Client: The target is bacterial large ribosomal subunit protein uL18.

Target sequence: MKITSSHKSIKRERRHKRIRSQVVGAAERPRLAVFRSNRYIYAQIINDATGSTIVSASDIKIKKGTKVERANIVGATIAGLATKANVMQVVFDRGGFNYTGRVKALADAARGAGLIF

Starting minibinder: DEELYPIFVNFFHEGPLIYLILEVRGNKVIIDHYRPSEKYKDAVISKEEVEKIAKEIAEKLGLEYVKEEEEQ

Consultant: All structures and binding effects here are computed, and would need experiments to confirm them.

Client: The first step is F12P. Binder Phe12, in strand 1, rests against target Ile46, Asp48 and Gly51. Does it help, hurt, or make no difference?

Consultant: It is predicted to hurt badly, and no reliable binding pose emerges. Proline removes the aromatic ring and a backbone NH, so it may disturb both the contact and the strand.

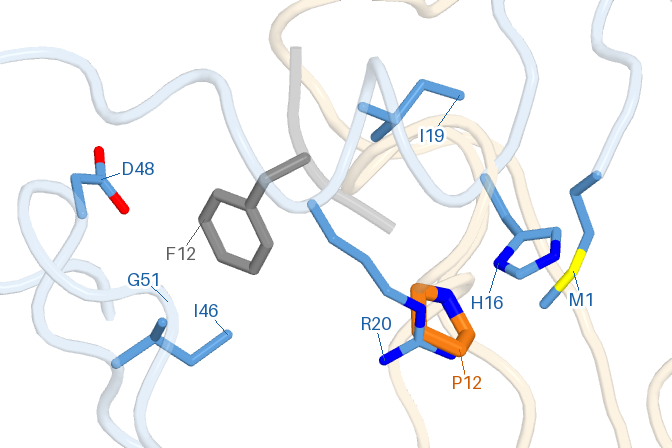
F12P, with the old side chain gray, the new one orange, and target residues including Ile46, Asp48 and Gly51 blue. These views use one predicted model apiece and draw its polar contacts as dashes; only those that persist from model to model count as bonds in the text.

Client: Binder His13, in a loop, only grazes target Arg14. Would H13Y make the binder better?

Consultant: Probably, yes, and by a large predicted margin. Tyr13 makes no lasting target contact, but the pose shifts: binder Leu17 meets target Gly51, and binder Ser37 and Glu38 engage target Asp93. The benefit seems indirect. This becomes the best design so far.

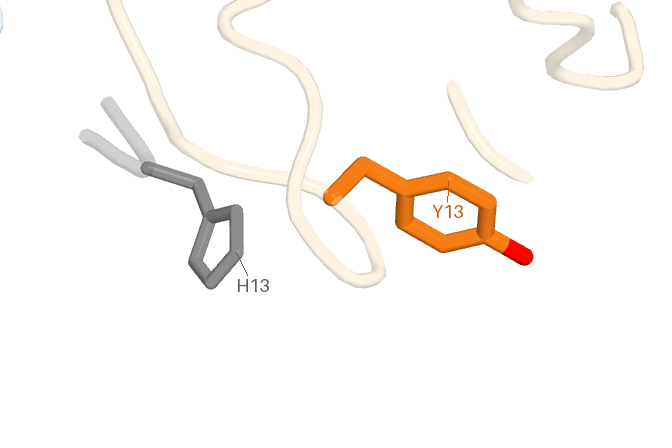
H13Y, with no target residue near enough to be drawn.

Client: Binder Pro6, in strand 1, lies against target Tyr42 and Ile60. Does P6V gain or lose affinity compared with the best design so far?

Consultant: It loses a lot of predicted affinity. Valine touches the same two residues, but the binder moves, and its Asn10 and Leu17 lose contacts with target Gly51. Proline's rigidity may help position this strand.

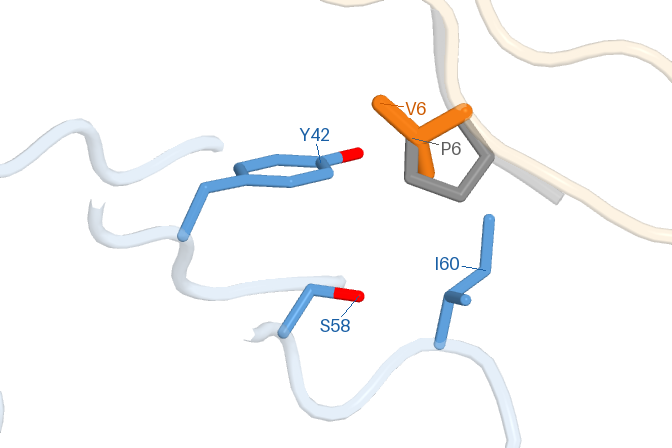
P6V beside target Tyr42, Ser58 and Ile60.

Client: Binder Ser37, in a loop, hydrogen-bonds to target Asp93. Does S37T favour or disfavour binding?

Consultant: It strongly disfavours binding in the model. Threonine keeps a hydroxyl but finds no steady contact, and binder Arg35 and Glu38 each lose a hydrogen bond to Asp93. The extra methyl group may fit poorly in this loop.

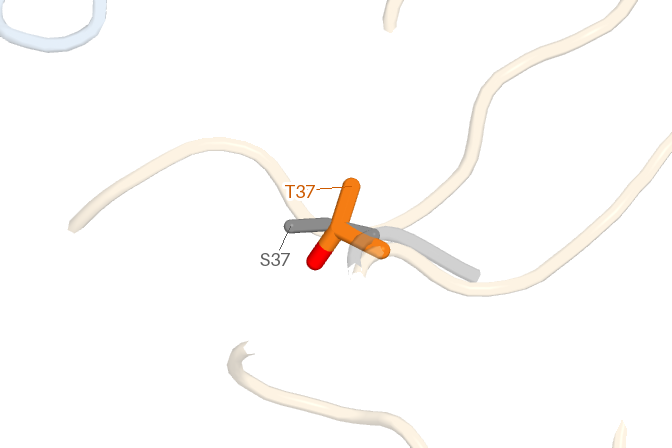
S37T, with no target residue close enough to show.

Client: Binder Glu38, in that loop, touches target Asp93 and Gly95, and its backbone hydrogen-bonds to Asp93 despite their like charges. Good or bad for binding: E38K?

Consultant: Bad, with a large predicted loss. Although its charge complements Asp93, lysine makes no stable contact, and binder Arg35 and Ser37 each lose a hydrogen bond there. The loop's placement may matter more than charge pairing.

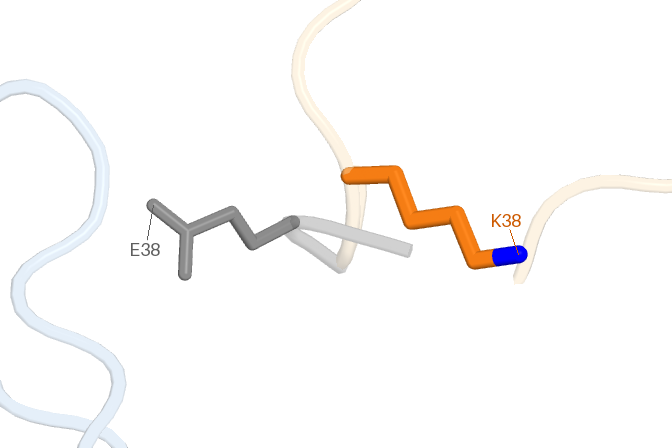
E38K, with no target residue within drawing range.

Client: So if I introduce E38N, putting a neutral residue at that same contact with target Asp93 and Gly95, does binding go down?

Consultant: Yes, predicted binding drops sharply. Asparagine hydrogen-bonds to both, yet the pose shifts, and binder Phe12, Leu17 and Ser37 lose their respective contacts with target Thr50, Gly51 and Asp93. Those losses may outweigh the local gains.

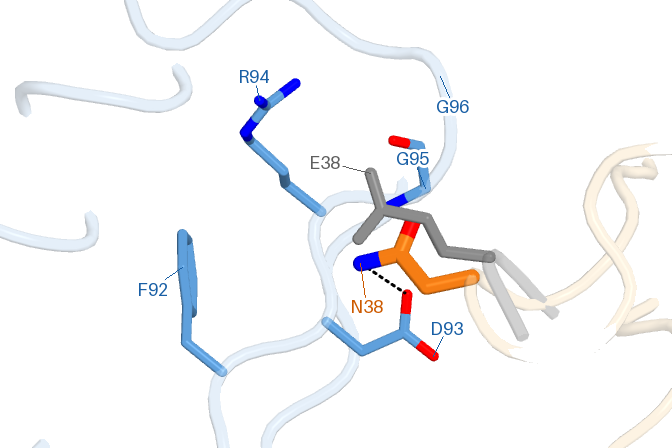
E38N near target Asp93, Arg94 and Gly95.

Client: Binder Lys39, also in the loop, brushes target Val23, Arg31, Asp48 and Asp93. Rate K39Y: helps, hurts, or neutral?

Consultant: It hurts predicted binding. Tyrosine lies against target Gln22, Val23 and Arg31 and hydrogen-bonds to the Gln22 backbone. However, the bond from binder Ser37 to target Asp93 disappears, which may be part of the cost.

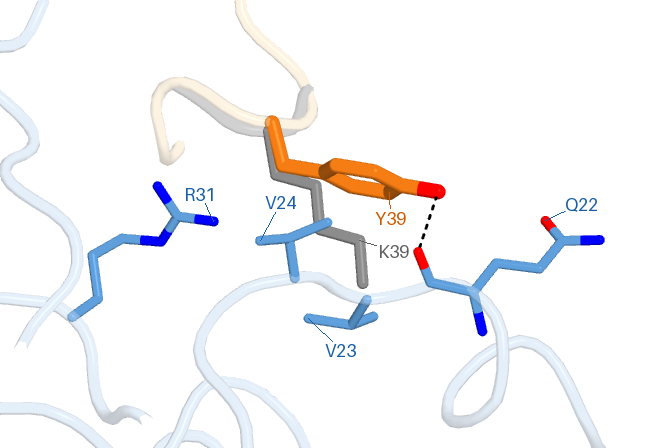
K39Y with target Gln22, Val23, Val24 and Arg31.

Client: Binder Tyr5, in strand 1, has only marginal contact with target Ile60 and Lys61. Would Y5E improve the binder?

Consultant: Probably not; it looks far worse, with no dependable pose predicted. Such light contacts don't explain that. Tyrosine suits strands better than glutamate does, so it may support the binder's own fold.

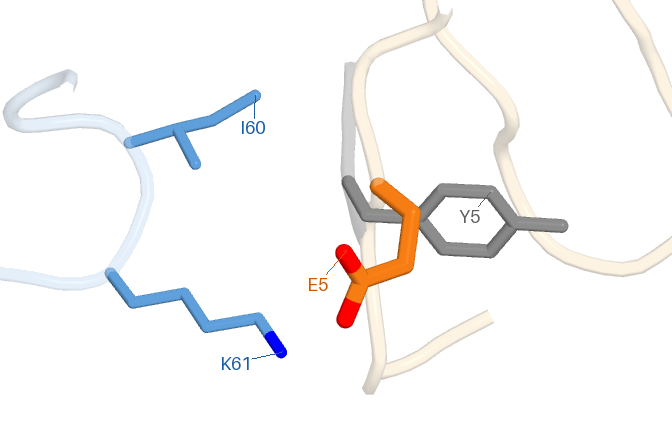
Y5E beside target Ile60 and Lys61.

Client: This step combines Y5E, Y19F and R35F. Binder Tyr5 grazes target Ile60 and Lys61, and binder Tyr19, in strand 2, covers target Ala33, Phe35 and Ile46. Binder Arg35, in strand 3, forms a salt bridge with target Asp93, hydrogen-bonds to the Val34 and Asp93 backbones, and touches Phe35 and Gly95. Is affinity gained or lost?

Consultant: Much is predicted to be lost, and no convincing pose remains. Phenylalanine cannot supply arginine's polar bonds, but Y5E is already very damaging alone, so the other replacements can't be judged separately.

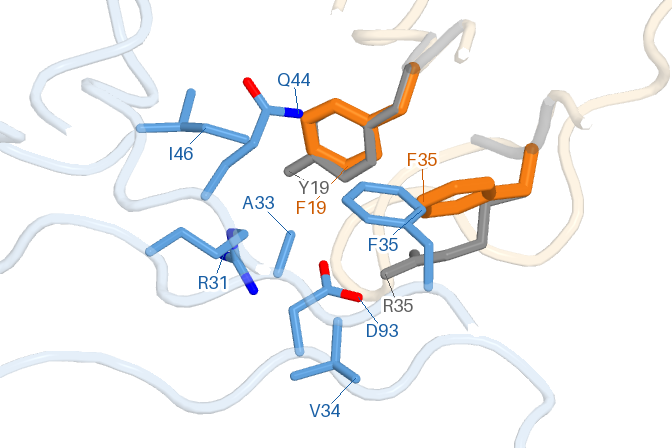
R35F and Y19F among target Ala33, Val34, Phe35, Ile46 and Asp93.

Client: Binder Leu17, in strand 2, touches target Gly51; binder His33, in strand 3, sits against target Phe35 and Phe97; binder Lys39 has only its glancing contacts. Do L17N, H33Q and K39A together favour binding?

Consultant: They strongly disfavour it in the prediction. Asn17 has no steady contact, Gln33 and Ala39 only skim the target, and the pose shifts. No single replacement can take the blame.

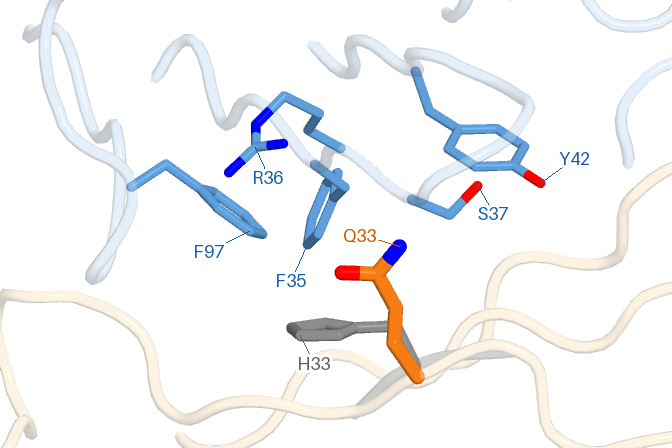
H33Q near target Phe35, Tyr42 and Phe97.

Client: Binder Ile21, in strand 2, nestles against target Phe35 and Tyr42. Is I21P good or bad for binding?

Consultant: Very bad, by the prediction, which cannot place the binder with confidence. Proline probably disrupts the strand's hydrogen bonding while removing a good hydrophobic partner for those rings.

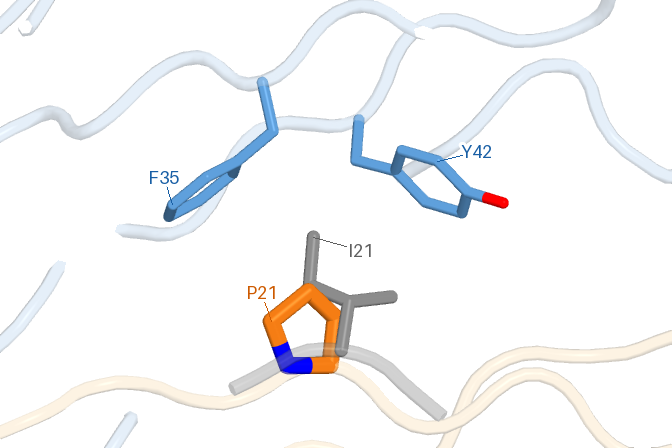
I21P beside target Phe35 and Tyr42.

Client: If I introduce S37R, replacing the binder serine that hydrogen-bonds to target Asp93, does binding go down?

Consultant: Yes, it is expected to drop steeply, and there is no trustworthy pose. Arginine could pair with aspartate in principle, but it is probably too bulky here.

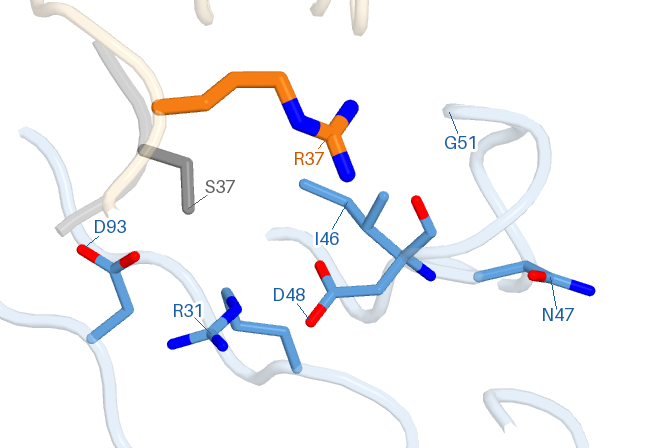
S37R with target Arg31, Asp48 and Asp93.

Client: Rate P6Y, R35H and E38Y together. Binder Pro6 contacts target Tyr42 and Ile60, while binder Arg35 and Glu38 both bond to target Asp93.

Consultant: They hurt predicted binding greatly, leaving no credible pose. Two separate contact regions change at once, and either or both could be responsible.

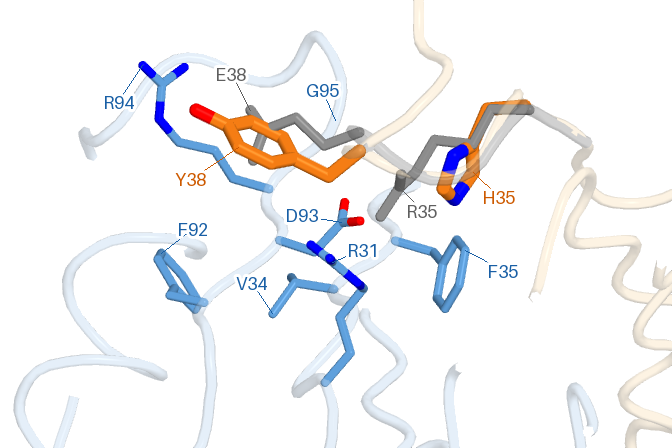
R35H and E38Y near target Val34, Phe35, Asp93 and Gly95.

Client: Would H33V make the binder better? Its His33 leans on target Phe35 and Phe97.

Consultant: Probably, yes; predicted binding improves. Val33 rests against target Tyr42 instead. A branched, hydrophobic side chain plausibly suits both the strand and this aromatic surface. The best design so far now carries H13Y and H33V.

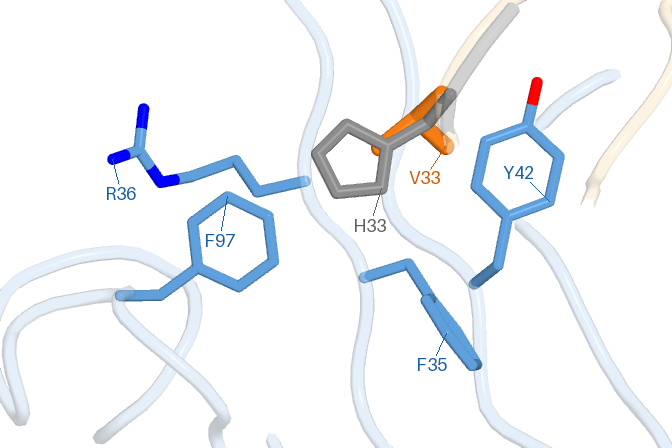
H33V among target Phe35, Arg36, Tyr42 and Phe97.

Client: Binder Tyr19 covers target Ala33, Phe35 and Ile46. Does Y19T gain or lose affinity against that design?

Consultant: It loses predicted affinity. Threonine keeps the Phe35 contact and hydrogen-bonds to target Gln44, but the pose shifts, and binder Arg35, Ser37 and Glu38 each lose a hydrogen bond to target Asp93. That disturbance may explain the loss.

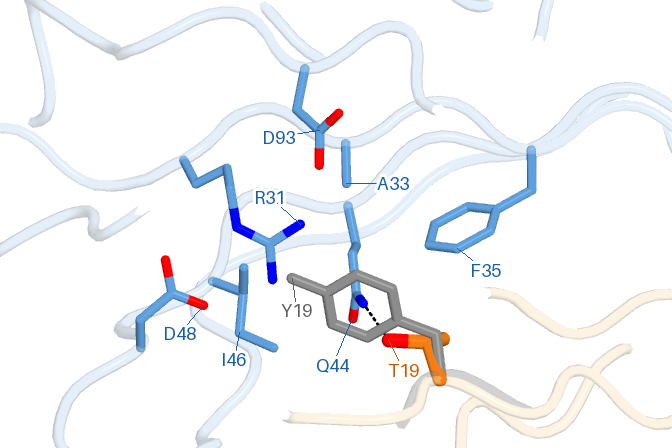
Y19T with target Ala33, Phe35, Gln44 and Ile46.

Client: Comment on whether S37A favours binding. It replaces the binder serine bonded to target Asp93.

Consultant: It disfavours binding in the model. Alanine hardly reaches Asp93, and binder Glu38 no longer packs against that residue. The missing hydroxyl is a likely cause in this design.

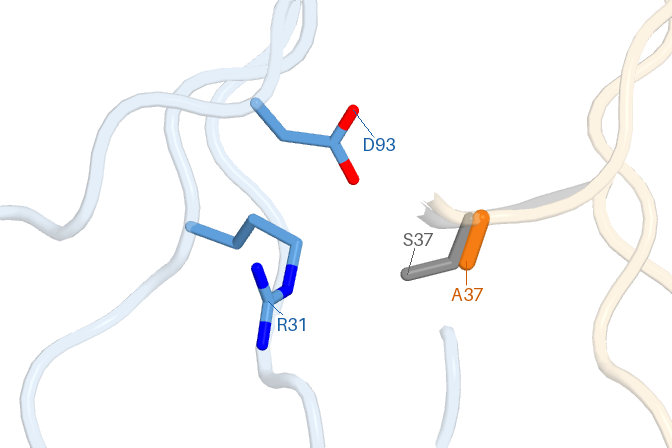
S37A beside target Arg31 and Asp93.

Client: Good or bad for binding: Y19T, S37A and E71F together? Binder Tyr19 and Ser37 have the contacts just described, and binder Glu71, in a loop, lightly touches target Asn38.

Consultant: Good, according to the prediction, so all three are kept, even though Y19T and S37A each hurt alone. Thr19 touches target Phe35 and hydrogen-bonds to Gln44, Ala37 skims target Arg31 and Asp93, and Phe71 has no steady target contact. Binder Asn10 gains packing against target Ile46 and Gly51, and binder Leu17 against target Asp48. These contacts don't clearly explain the reversal, and no step isolates E71F, so the credit belongs to the combination.

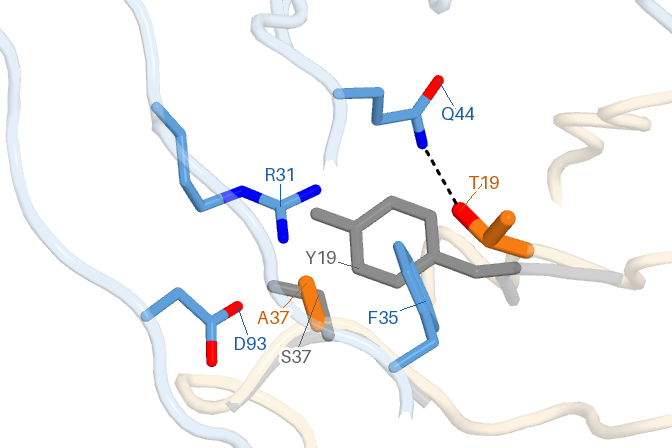
Y19T and S37A with target Arg31, Phe35, Gln44 and Asp93.

Client: Which design is best overall?

Consultant: The one carrying H13Y, Y19T, H33V, S37A and E71F. It is predicted to bind far better than the start, with a confidently modelled interface.

Final sequence: DEELYPIFVNFFYEGPLITLILEVRGNKVIIDVYRPAEKYKDAVISKEEVEKIAKEIAEKLGLEYVKEEEFQ

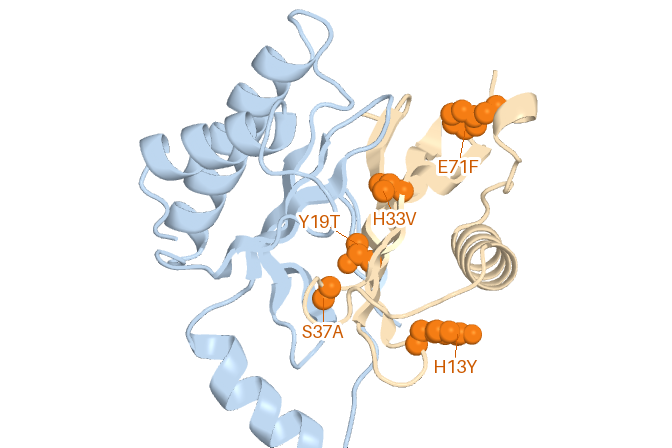
The final complex, with the target pale blue, the binder pale orange, and side chains that differ from the start as orange spheres.

Client: What does this target want from a binder?

Consultant: The predictions favour strands that lay hydrophobic side chains over target Phe35, Tyr42 and Ile60. Binder Leu4, Pro6, Phe8, Ile21 and Val33 do this, with proline preferred to valine at 6 and valine to histidine at 33. Binder Phe12 and Leu17 cover the target loop around Gly51.

Polar contacts complete the interface. Binder Asn10 and Thr19 hydrogen-bond to target Gln44, and the binder's acidic Glu23, Asp32 and Glu68 pair with target Arg39. Target Asp93 is held by binder Arg35 and the backbone of Glu38. Tyrosine is favoured at binder positions 5 and 13 despite little direct contact.

The predictions argue against proline at binder positions 12 and 21, threonine or arginine at 37, lysine or asparagine at 38, and tyrosine at 39. A new local contact can come at the expense of others, so judge the whole interface. Thr19 and Ala37 are favoured only in the combination that includes Phe71, so avoid introducing either alone.